# Side-chain chemistry at the interface of a minibinder and an Enterococcus N-acetyltransferase

## The site and its chemistry

The site poses a mixed problem. Acidic side chains line its strands, a small patch of leucine, valine, cysteine and histidine lies beside them, and a tyrosine-rich loop borders both. A binder must answer the negative charge without giving up nonpolar contact. The target is the [ribosomal protein bS18]-alanine N-acetyltransferase from Enterococcus, possibly one domain of it; the enzyme acetylates the N-terminal alanine of bS18.

The structures and binding effects described here are all calculated; none has been measured.

Target sequence: MDELAEKIWAISQAAYTYDAPWSVEQFASDMQLAHSHYFIEETAGKAAFLGFHQVCDEIEITNIATQIKGQGFGQQLMNRLLEYAKAQQIASIFLEVRASNQEARLFYKKFGFLEIGRRKNYYQHPQEDAVLMSLKVGKANE

Starting binder, a 68-residue minibinder: MEREELEAIIEEAFEQAKNVEEAFAFFDRMMEFLAENGTEEDIELFKELYKKYAREYRWEWRRQQRQQ

A model of the two together, with the target as the first chain:
């Protein structure tokens, strides 16, 4: 357990995310929850992960990070999540992203996510709104 | 069980929850209770109401985790 949490934490640190990453203790604690799930993709000495919560027929992405950009890890993780969501009869997947993060917003829109709201001053350092996005699984929302 | 009664129980649970783990535990215990003592309609109503309150709670919880 601690070894896996350290691995996830290391990927998050190497990814140099926009937000402060969780500590190893926060990952370890979250990984113990029955409602928390983690996908890890490893190829050629590089790794990426996607963490999410599942309750009822909803998924909320908690963390996504890759050690190297432009190698298709984001696509692989999202495809795996979508397959899982269909198999689990999930109705919706939710996430939030910095309003200024156009790259991420376009990435999620490619998978059919729609912007459904905005939370003022949700992020800090710098202070910034979050854009809330959702995907309805199994229905074309084009 | 009446909609207003369920809403009050859910709202109180989220007011008392200290973290996301306690919110999940509440969900699990309530589902177990309703499976044993309720109807399918009770279960679906609970899920509907739980989702309404849970999204705001988990958004704020994630905000706080990123600031620690």
């Amino acid at each position: 357990m601690d070894e896996l949490a350290e691995k996830i934490w290391a990927i998050s640190q190497a990814a140099y995310t926009y937000d402060a990453p969780w500590s190893v203790e926060q990952f370890a604690s979250d990984m113990q929850l029955a409602h928390s799930h983690y996908f890890i993709e490893e190829t050629a000495g590089k790794a990426a992960f996607l963490g999410f919560h599942q309750v009822c027929d909803e998924i909320e992405i908690t963390n996504i990070a890759t050690q190297i950009k432009g190698q298709g890890f984001g696509q692989q993780l999202m495809n795996r999540l979508l397959e899982y969501a269909k198999a689990q009869q999930i109705a919706s997947i939710f996430l939030e992203v910095r309003a200024s993060n156009q790259e991420a917003r376009l990435f999620y829109k490619k998978f059919g996510f729609l912007e459904i709201g905005r939370r003022k001053n949700y992020y800090q350092h710098p202070q910034e709104d979050a854009v809330l996005m959702s995907l309805k699984v199994g229905k074309a929302n084009e | 069980m009446e909609r207003e009664e369920l809403e009050a129980i859910i709202e109180e649970a989220f007011e008392q929850a200290k973290n996301v783990e306690e919110a999940f535990a509440f969900f699990d215990r309530m589902m177990e209770f309703l499976a044993e003592n309720g109807t399918e309609e009770d279960i679906e109503l609970f899920k509907e109401l739980y989702k309404k309150y849970a999204r705001e709670y988990r958004w704020e919880w994630r905000r706080q985790q990123r600031q620690q």

Helices 2 and 3 of the binder make the modelled interface. Helix 2 lays Val20, Phe24 and Phe27 over target residues Leu33, His35, His53, Val55 and Cys56. Helix 3 sets Arg55, Arg58 and Arg62 against target Glu58, Glu60 and Glu96, and its end reaches target Trp22 and Tyr122. The starting binder is the first baseline.

## The acidic strands and their borders

Step 1 combines p.Glu21Arg, p.Arg62Leu and p.Arg66Tyr. In the baseline, Glu21 packs on target Leu33, Arg62 forms salt bridges with target Glu60 and Glu96, and Arg66 pairs with target Asp19 and Glu96. If the binder undergoes these mutations, its complex with the target is predicted to form less readily, and the baseline stands. The model gives no reliable placement for the variant; the loss of two positive charges facing acids is a plausible cause.

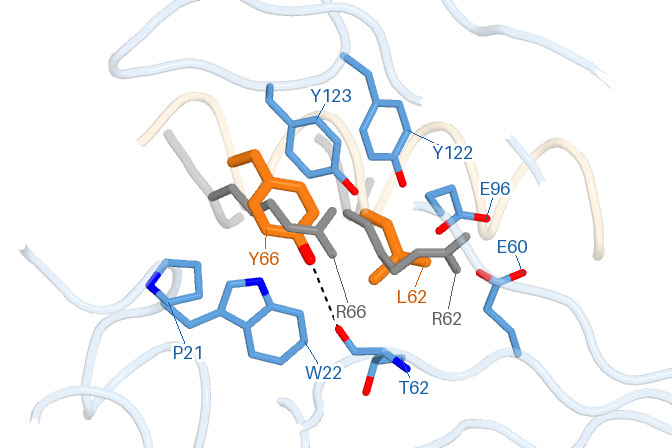
Binder mutations p.Arg66Tyr and p.Arg62Leu near target Glu60, Glu96 and Tyr122, with the old side chains gray, the new ones orange and the target blue. Each close-up shows one of several predicted models, with close polar atoms joined by dashes; the text goes by what most predictions agree on, which may be fewer bonds.

Step 2 pairs p.Val20Thr, on helix 2 against target His53, with p.Arg63Leu, on helix 3, where the arginine side chain hydrogen-bonds to the backbone of target Asn121 and packs on Tyr122. Following both mutations, the complex shows strongly impaired predicted binding, so neither is kept. No dependable pose emerges, but leucine cannot replace the arginine's hydrogen bond.

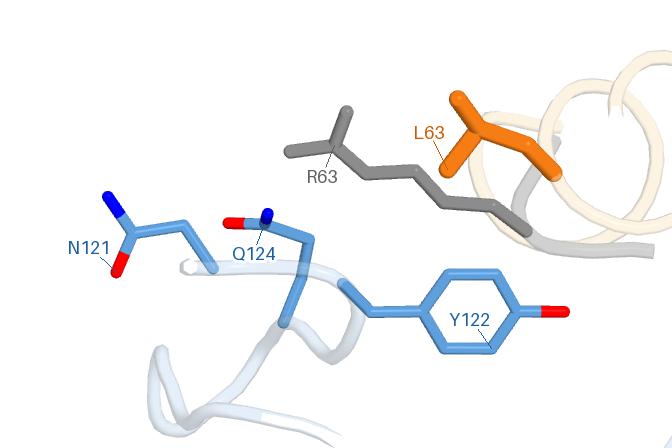
Binder mutation p.Arg63Leu beside target Asn121, Tyr122 and Gln124.

Step 3 brings p.Phe27Tyr, p.Lys51Ala, p.Trp59Leu and p.Glu60Asp. Phe27 packs on target His35, Val55 and Cys56; Lys51 pairs with target Asp57; Trp59 covers target Arg119 and Leu132; Glu60 only grazes Arg119. For this variant, affinity is predicted to fall far below the running best, which is retained. The new contacts cannot be read with confidence. The loss of Lys51's charge may contribute, though four changes are entangled.

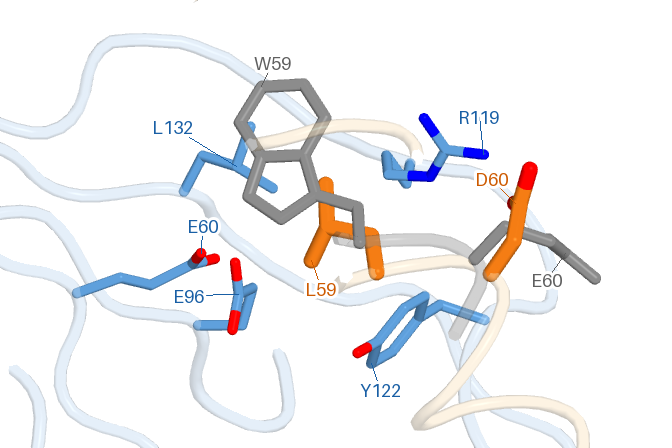
Binder mutations p.Trp59Leu and p.Glu60Asp near target Glu96, Arg119, Tyr122 and Leu132.

Step 4 tests p.Arg55Lys with p.Arg58Lys. Arg55 bridges to target Glu58 and packs on Phe94, while Arg58 bridges to target Glu60. If the binder undergoes this double mutation, the complex is expected to form far less readily; both arginines stay. Charge is conserved, so charge alone does not explain the result, and the uncertain pose offers no further clue.

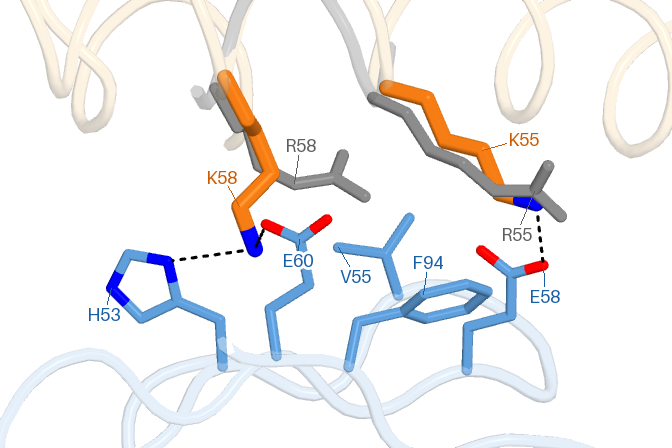
Binder mutations p.Arg58Lys and p.Arg55Lys near target Glu58, Glu60 and Phe94.

## The nonpolar patch and the ends of helix 3

Step 5 joins p.Lys18Asn, p.Glu21Arg, p.Phe27Met and p.Gln65Ala. Lys18 has no steady contact, Glu21 and Phe27 sit on the nonpolar patch, and Gln65 packs on target Trp22 and hydrogen-bonds to Gln26. Following these mutations, the complex shows impaired predicted binding, and the baseline is unchanged. The binder shifts on the target: Arg21 moves to target Gln32, Met27 loses its contacts, and Ala65 hardly meets Gln26. Alanine is probably too short to fill glutamine's place.

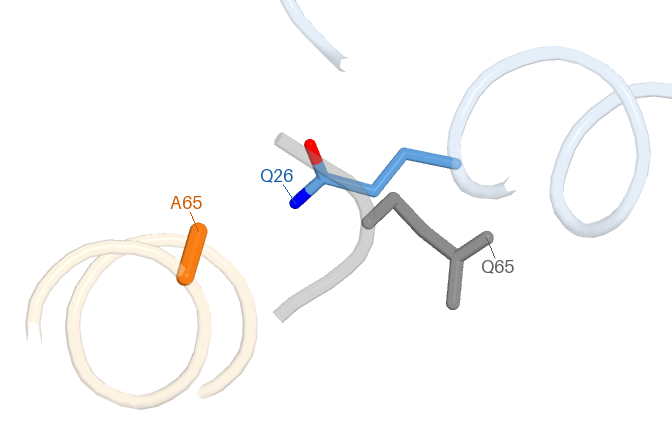
Binder mutation p.Gln65Ala near target Gln26, with the old binder laid onto the new pose.

Step 6 comprises p.Phe24Gln, p.Asp28Thr and p.Arg66Tyr. Phe24 packs on target Leu33, His35 and His53, Asp28 hydrogen-bonds to His35, and Arg66 pairs with target Asp19 and Glu96. For this variant, predicted affinity is lower than that of the running best, so all three are dropped. The pose is unreliable; a polar glutamine in a nonpolar contact and a lost arginine charge are both likely costs.

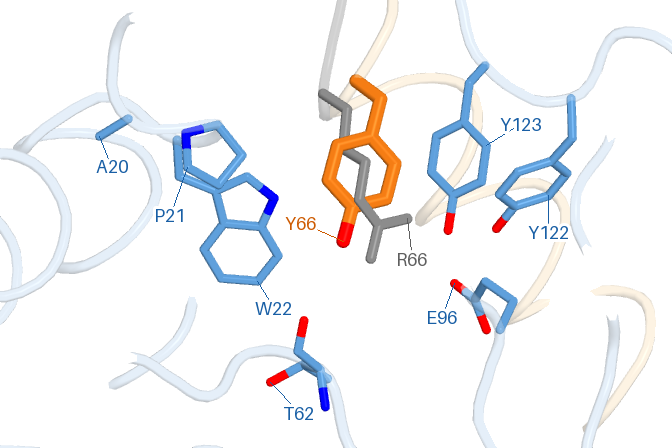
Binder mutation p.Arg66Tyr near target Trp22, Glu96, Tyr122 and Tyr123.

Step 7 pairs p.Lys47Ile, at a residue packing on target Cys56, with p.Arg63Met, at the residue bonded to the Asn121 backbone and packed on Tyr122. If the binder undergoes both, its complex is predicted to form less readily, and neither is adopted. Ile47 loses steady contact; Met63 keeps Tyr122 but not the hydrogen bond. Glu21 and Phe24 also lose target Leu33, so the cost may be spread across the interface.

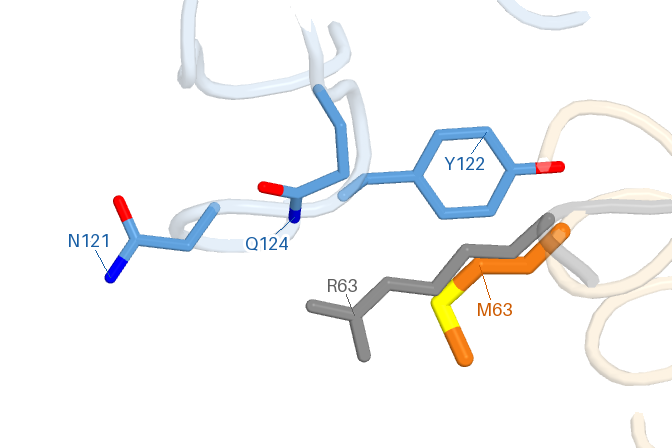
Binder mutation p.Arg63Met near target Asn121, Tyr122 and Gln124.

## The Tyr122 loop and its neighbors

Step 8 changes two helix 3 residues, p.Trp59Met and p.Gln65Met. Trp59 packs on target Arg119 and Leu132, with its backbone bonded to Tyr122; Gln65 touches target Trp22 and Gln26. Following this pair, the complex shows improved predicted binding, and both methionines enter the baseline. Met59 keeps the earlier contacts and adds target Glu96 and Tyr122, while Met65 packs on both Trp22 and Gln26. Flexible, nonpolar methionine plausibly suits these surfaces.

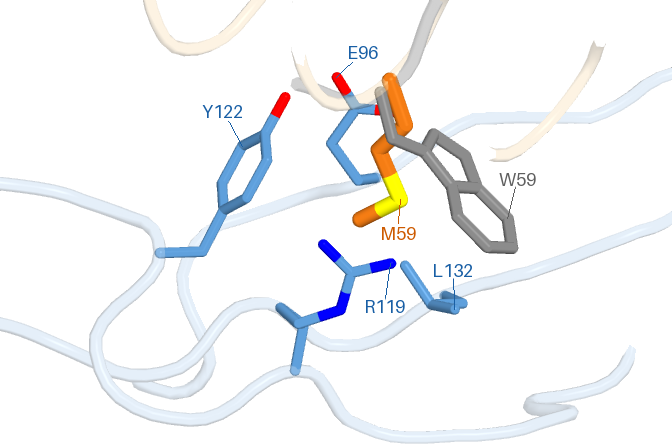
Binder mutation p.Trp59Met near target Glu96, Arg119, Tyr122 and Leu132.

Step 9 adds p.Ala54Ser, p.Arg63Lys and p.Gln67Asn. Ala54 has no steady contact; Arg63 now packs on and hydrogen-bonds with target Tyr122; Gln67 packs on target Gln124. For this variant, affinity is predicted to rise above the running best, and all three mutations are carried forward. Lys63 still packs on Tyr122, yet its hydrogen bonds vanish and Asn67 makes less contact. The listed contacts do not explain the gain.

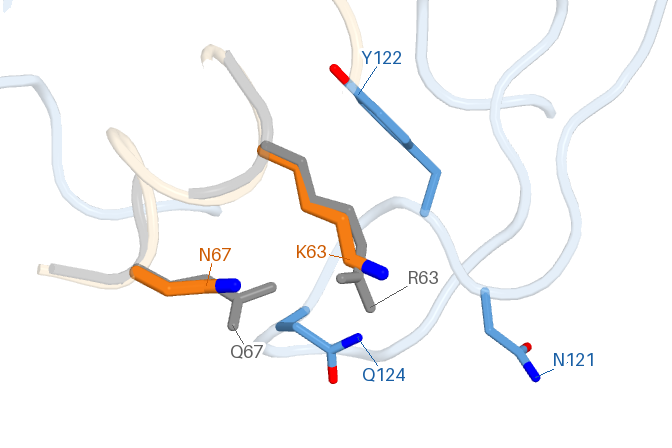
Binder mutations p.Arg63Lys and p.Gln67Asn near target Asn121, Tyr122 and Gln124.

Step 10 makes p.Val20Phe, p.Phe27Leu and p.Arg58Gly, at residues that touch target His53, the His35–Cys56 patch and Glu60 respectively. If the binder undergoes this triple mutation, its complex is predicted to form about as readily, and the baseline is left as it was. Phe20 only brushes Leu33, while Leu27 and Gly58 lose steady contact. Arg55 gains packing on target Glu60, perhaps offsetting some of the loss.

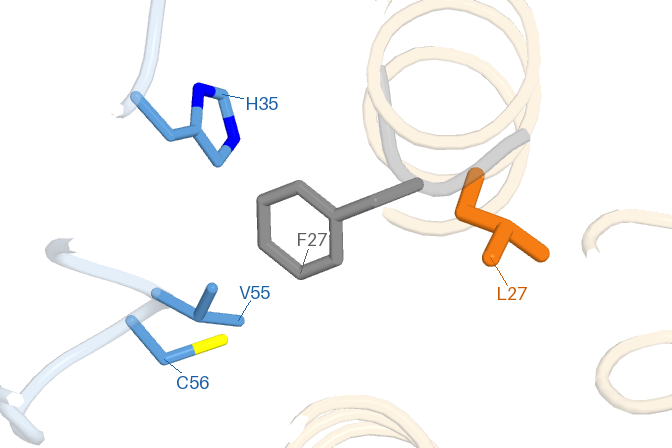
Binder mutation p.Phe27Leu near target His35, Val55 and Cys56.

Step 11 unites p.Val20Phe, p.Phe27Ile, p.Asp28Gly and p.Arg66Lys. The first three residues serve the His35–His53 region; Arg66 now hydrogen-bonds to target Tyr122 and packs on Tyr123. Following these mutations, the complex shows strongly impaired predicted binding, and none is kept. The three helix 2 replacements have no steady contact, and Lys66 retains only Tyr123. Lost nonpolar and polar contacts together plausibly account for the drop.

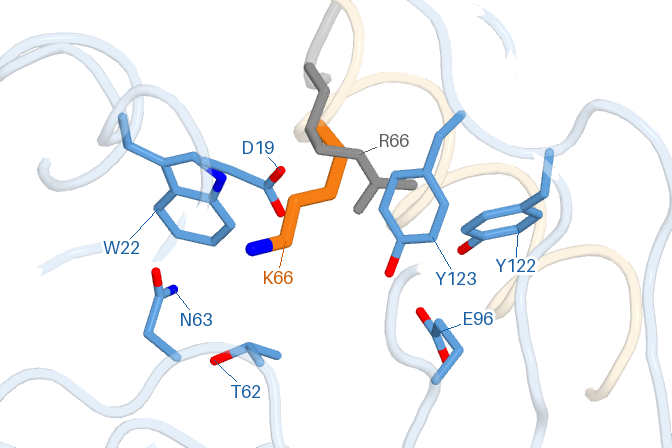
Binder mutation p.Arg66Lys near target Glu96, Tyr122 and Tyr123.

Step 12 sets p.Lys63Trp, on target Tyr122, beside p.Asn67Ser, which starts with slight contact to Gln124. For this variant, predicted affinity is lower than that of the running best, so Lys63 and Asn67 remain. Trp63 still packs on Tyr122, but elsewhere Glu56 loses its salt bridge with target Arg119 and Trp61 leaves target Trp22 and His53. The bulk of tryptophan may disturb these neighbors.

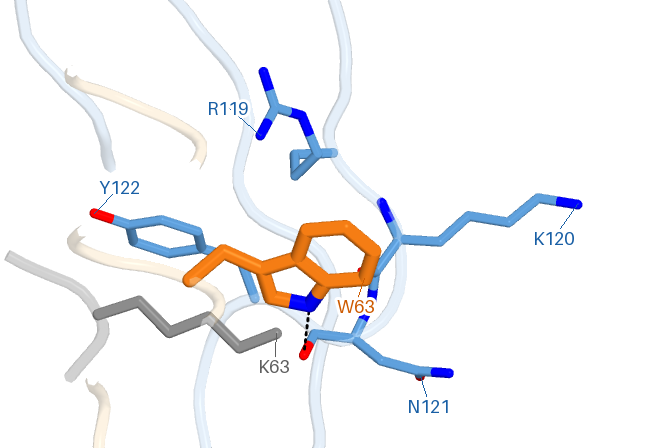
Binder mutation p.Lys63Trp near target Arg119, Asn121 and Tyr122.

Step 13 gathers p.Phe27His, p.Asp28Asn, p.Arg55Gly and p.Arg66Ile. The old residues pack on the nonpolar patch, hydrogen-bond to target His35, bridge to target Glu58 and hydrogen-bond to Tyr122, in that order. If the binder undergoes all four, its complex is expected to form far less readily; the baseline holds. No trustworthy pose results, though removing two arginines from an acidic site is a likely penalty.

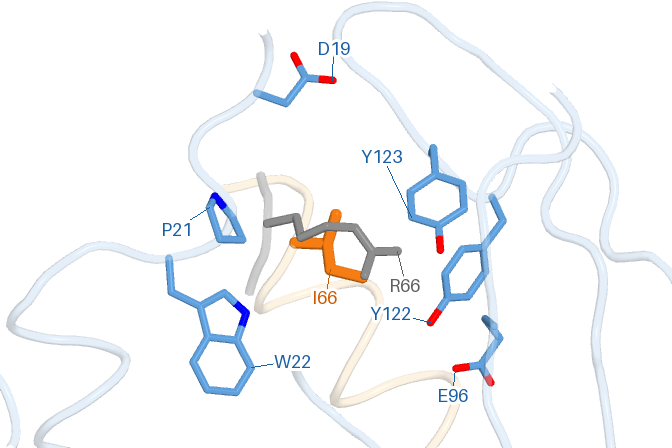
Binder mutation p.Arg66Ile near target Glu96, Tyr122 and Tyr123.

## From the Leu33–His53 patch to Glu60

Step 14 includes p.Ala17Ile, p.Val20Phe, p.Lys52Arg and p.Arg58Gln. Ala17 and Lys52 have no steady contact, Val20 packs on target His53, and Arg58 bridges to target Glu60. Following these mutations, the complex shows improved predicted binding, and all four join the baseline. Phe20 now covers target Leu33, His35 and His53, and Gln58 hydrogen-bonds to Glu60. The larger aromatic surface at position 20 plausibly helps; Ile17 and Arg52 still touch nothing steadily.

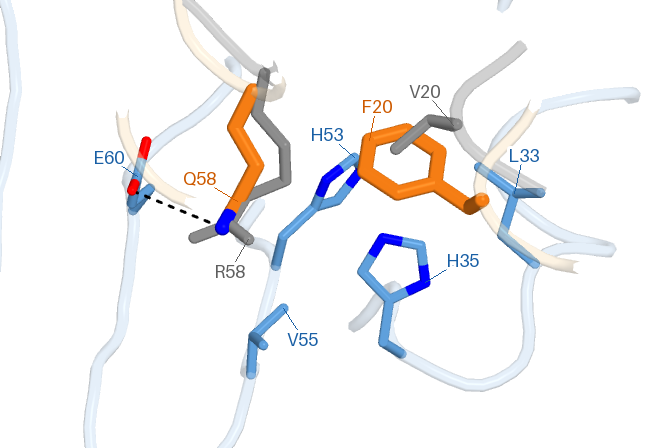
Binder mutations p.Arg58Gln and p.Val20Phe near target Leu33, His35, His53 and Glu60.

Step 15 tries p.Phe20Leu, on that nonpolar patch, with p.Arg62Phe, at the residue bridging target Glu60 and Glu96. For this variant, affinity is predicted to fall far below the running best, and both original residues stay. Leu20 loses target His35. Phe62 packs on target His53, Glu60 and Thr62 but cannot form salt bridges, a likely weakness beside two acids.

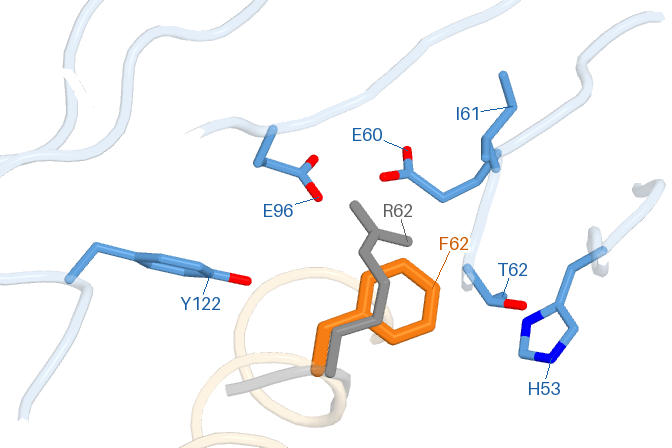
Binder mutation p.Arg62Phe near target His53, Glu60, Thr62 and Glu96.

Step 16 involves p.Arg55Trp, p.Gln58His and p.Arg62Lys, at residues that engage target Glu58 and Phe94, Glu60, and Glu60 with Glu96. If the binder undergoes these mutations, its complex is predicted to form far less readily, so the baseline persists. The pose is too uncertain to compare contacts, but tryptophan lacks the charge that Arg55 offers Glu58.

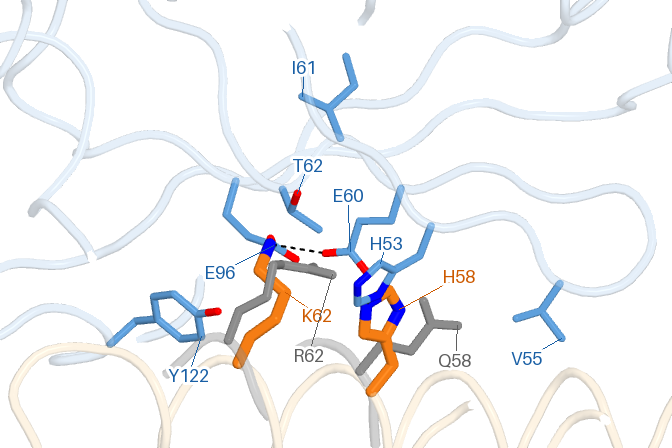
Binder mutations p.Arg62Lys and p.Gln58His near target Glu60, Thr62 and Glu96.

Step 17 applies p.Phe27Leu, p.Gln58Arg and p.Trp61Ile. Phe27 packs on target Cys56, Gln58 hydrogen-bonds to Glu60, and Trp61 covers target Trp22, Leu33 and His53. Following the three, the complex shows essentially unchanged predicted binding, and the baseline is kept. Arg58 regains a salt bridge with Glu60, while Ile61 loses steady contact. Phe24 returns to target Leu33 and His53, which may compensate.

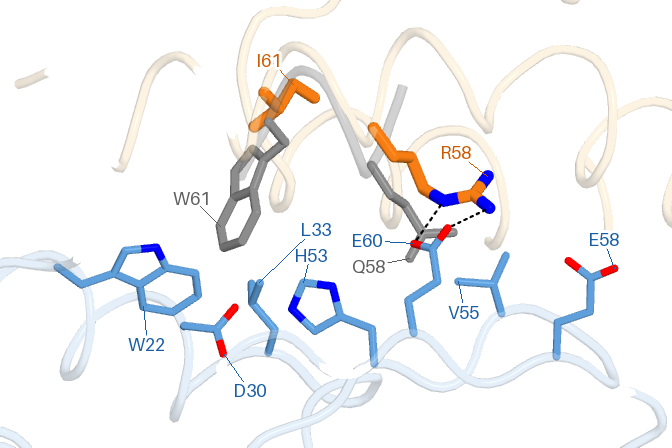
Binder mutations p.Gln58Arg and p.Trp61Ile near target Trp22, Leu33, His53 and Glu60.

## Between Glu58 and Arg119

Step 18 couples p.Arg55Lys, at the residue on target Glu58 and Phe94, with p.Met59Val, at the residue packed on target Arg119, Tyr122 and Leu132. For this variant, affinity is predicted to drop far below the running best, and neither is adopted. The pose shifts. Lys55 keeps its salt bridge but loses Phe94; Val59 keeps only Arg119. Valine's smaller side chain probably covers less of this surface.

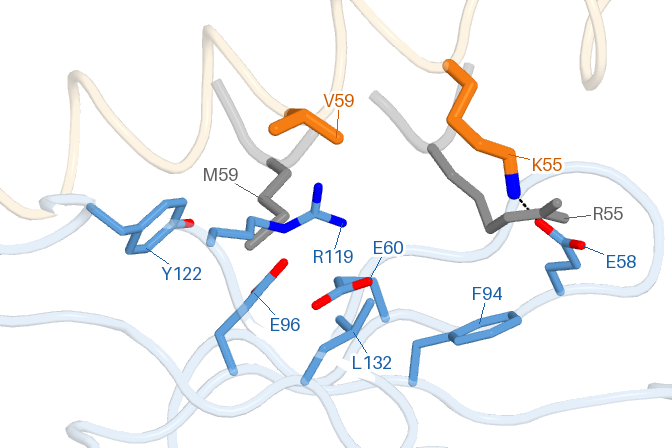
Binder mutations p.Met59Val and p.Arg55Lys near target Glu58, Phe94, Arg119 and Tyr122.

Step 19 assembles p.Phe20Tyr, p.Arg55Leu and p.Glu56Leu. Phe20 packs on target Leu33, His35 and His53, Arg55 bridges to Glu58, and Glu56 bridges to Arg119. If the binder undergoes these mutations, its complex is expected to form far less readily, and the baseline stays in place. No firm pose is available; losing two oppositely charged pairings is a reasonable explanation.

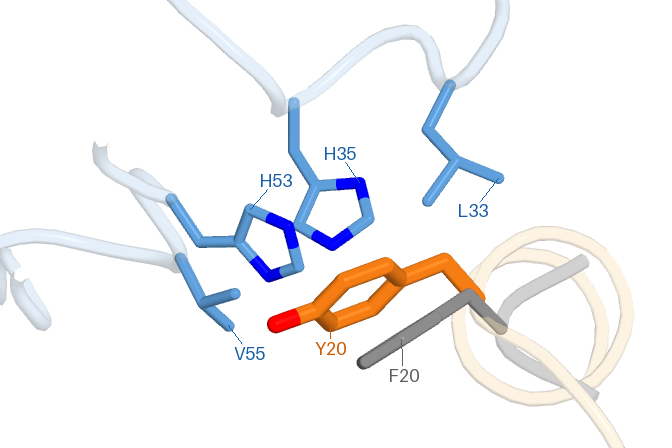
Binder mutation p.Phe20Tyr near target Leu33, His35 and His53, with the variant laid onto the earlier design's pose.

The best design overall is therefore the one from step 14, predicted to bind far better than the starting binder. It carries Ile17, Phe20, Arg52, Ser54, Gln58, Met59, Lys63, Met65 and Asn67, and its modelled interface is confident.

Final binder: MEREELEAIIEEAFEQIKNFEEAFAFFDRMMEFLAENGTEEDIELFKELYKRYSREYQMEWRKQMRNQ

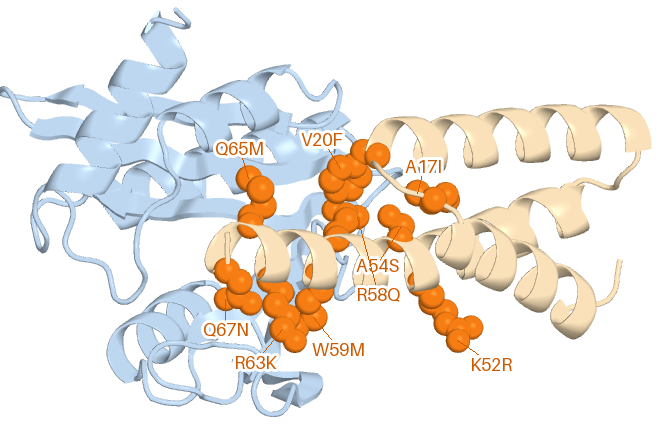
The whole final complex, with the target pale blue, the binder pale orange and the side chains that differ from the start shown as orange spheres.

## What this target wants from a binder

Every step changes at least two residues, so these lessons describe tendencies, not isolated effects.

The predictions favor arginine at binder positions 55 and 62, facing target Glu58, Glu60 and Glu96. Every replacement tried there, including lysine, belongs to a less favorable variant. Arg66 follows the same pattern beside target Tyr122 and Glu96. Position 58 is more permissive: glutamine belongs to the best design, and glycine and a return to arginine each occur in variants predicted to bind about equally well.

On helix 2, the predictions favor a large nonpolar side chain at position 20 over target Leu33, His35 and His53. Phenylalanine appears in the best design, though its earlier trials, in other company, bring no gain. Position 27 tolerates leucine in two near-neutral combinations, whereas tyrosine, methionine, isoleucine and histidine all occur in weaker ones.

Methionine is favored at 59, against target Arg119, Tyr122 and Leu132, and at 65, against Trp22 and Gln26. Lysine is favored at 63, on Tyr122. What to avoid, on these predictions, is stripping positive charge from the acidic strip, placing short side chains at 59 or 65, or assuming that lysine can stand in for arginine everywhere.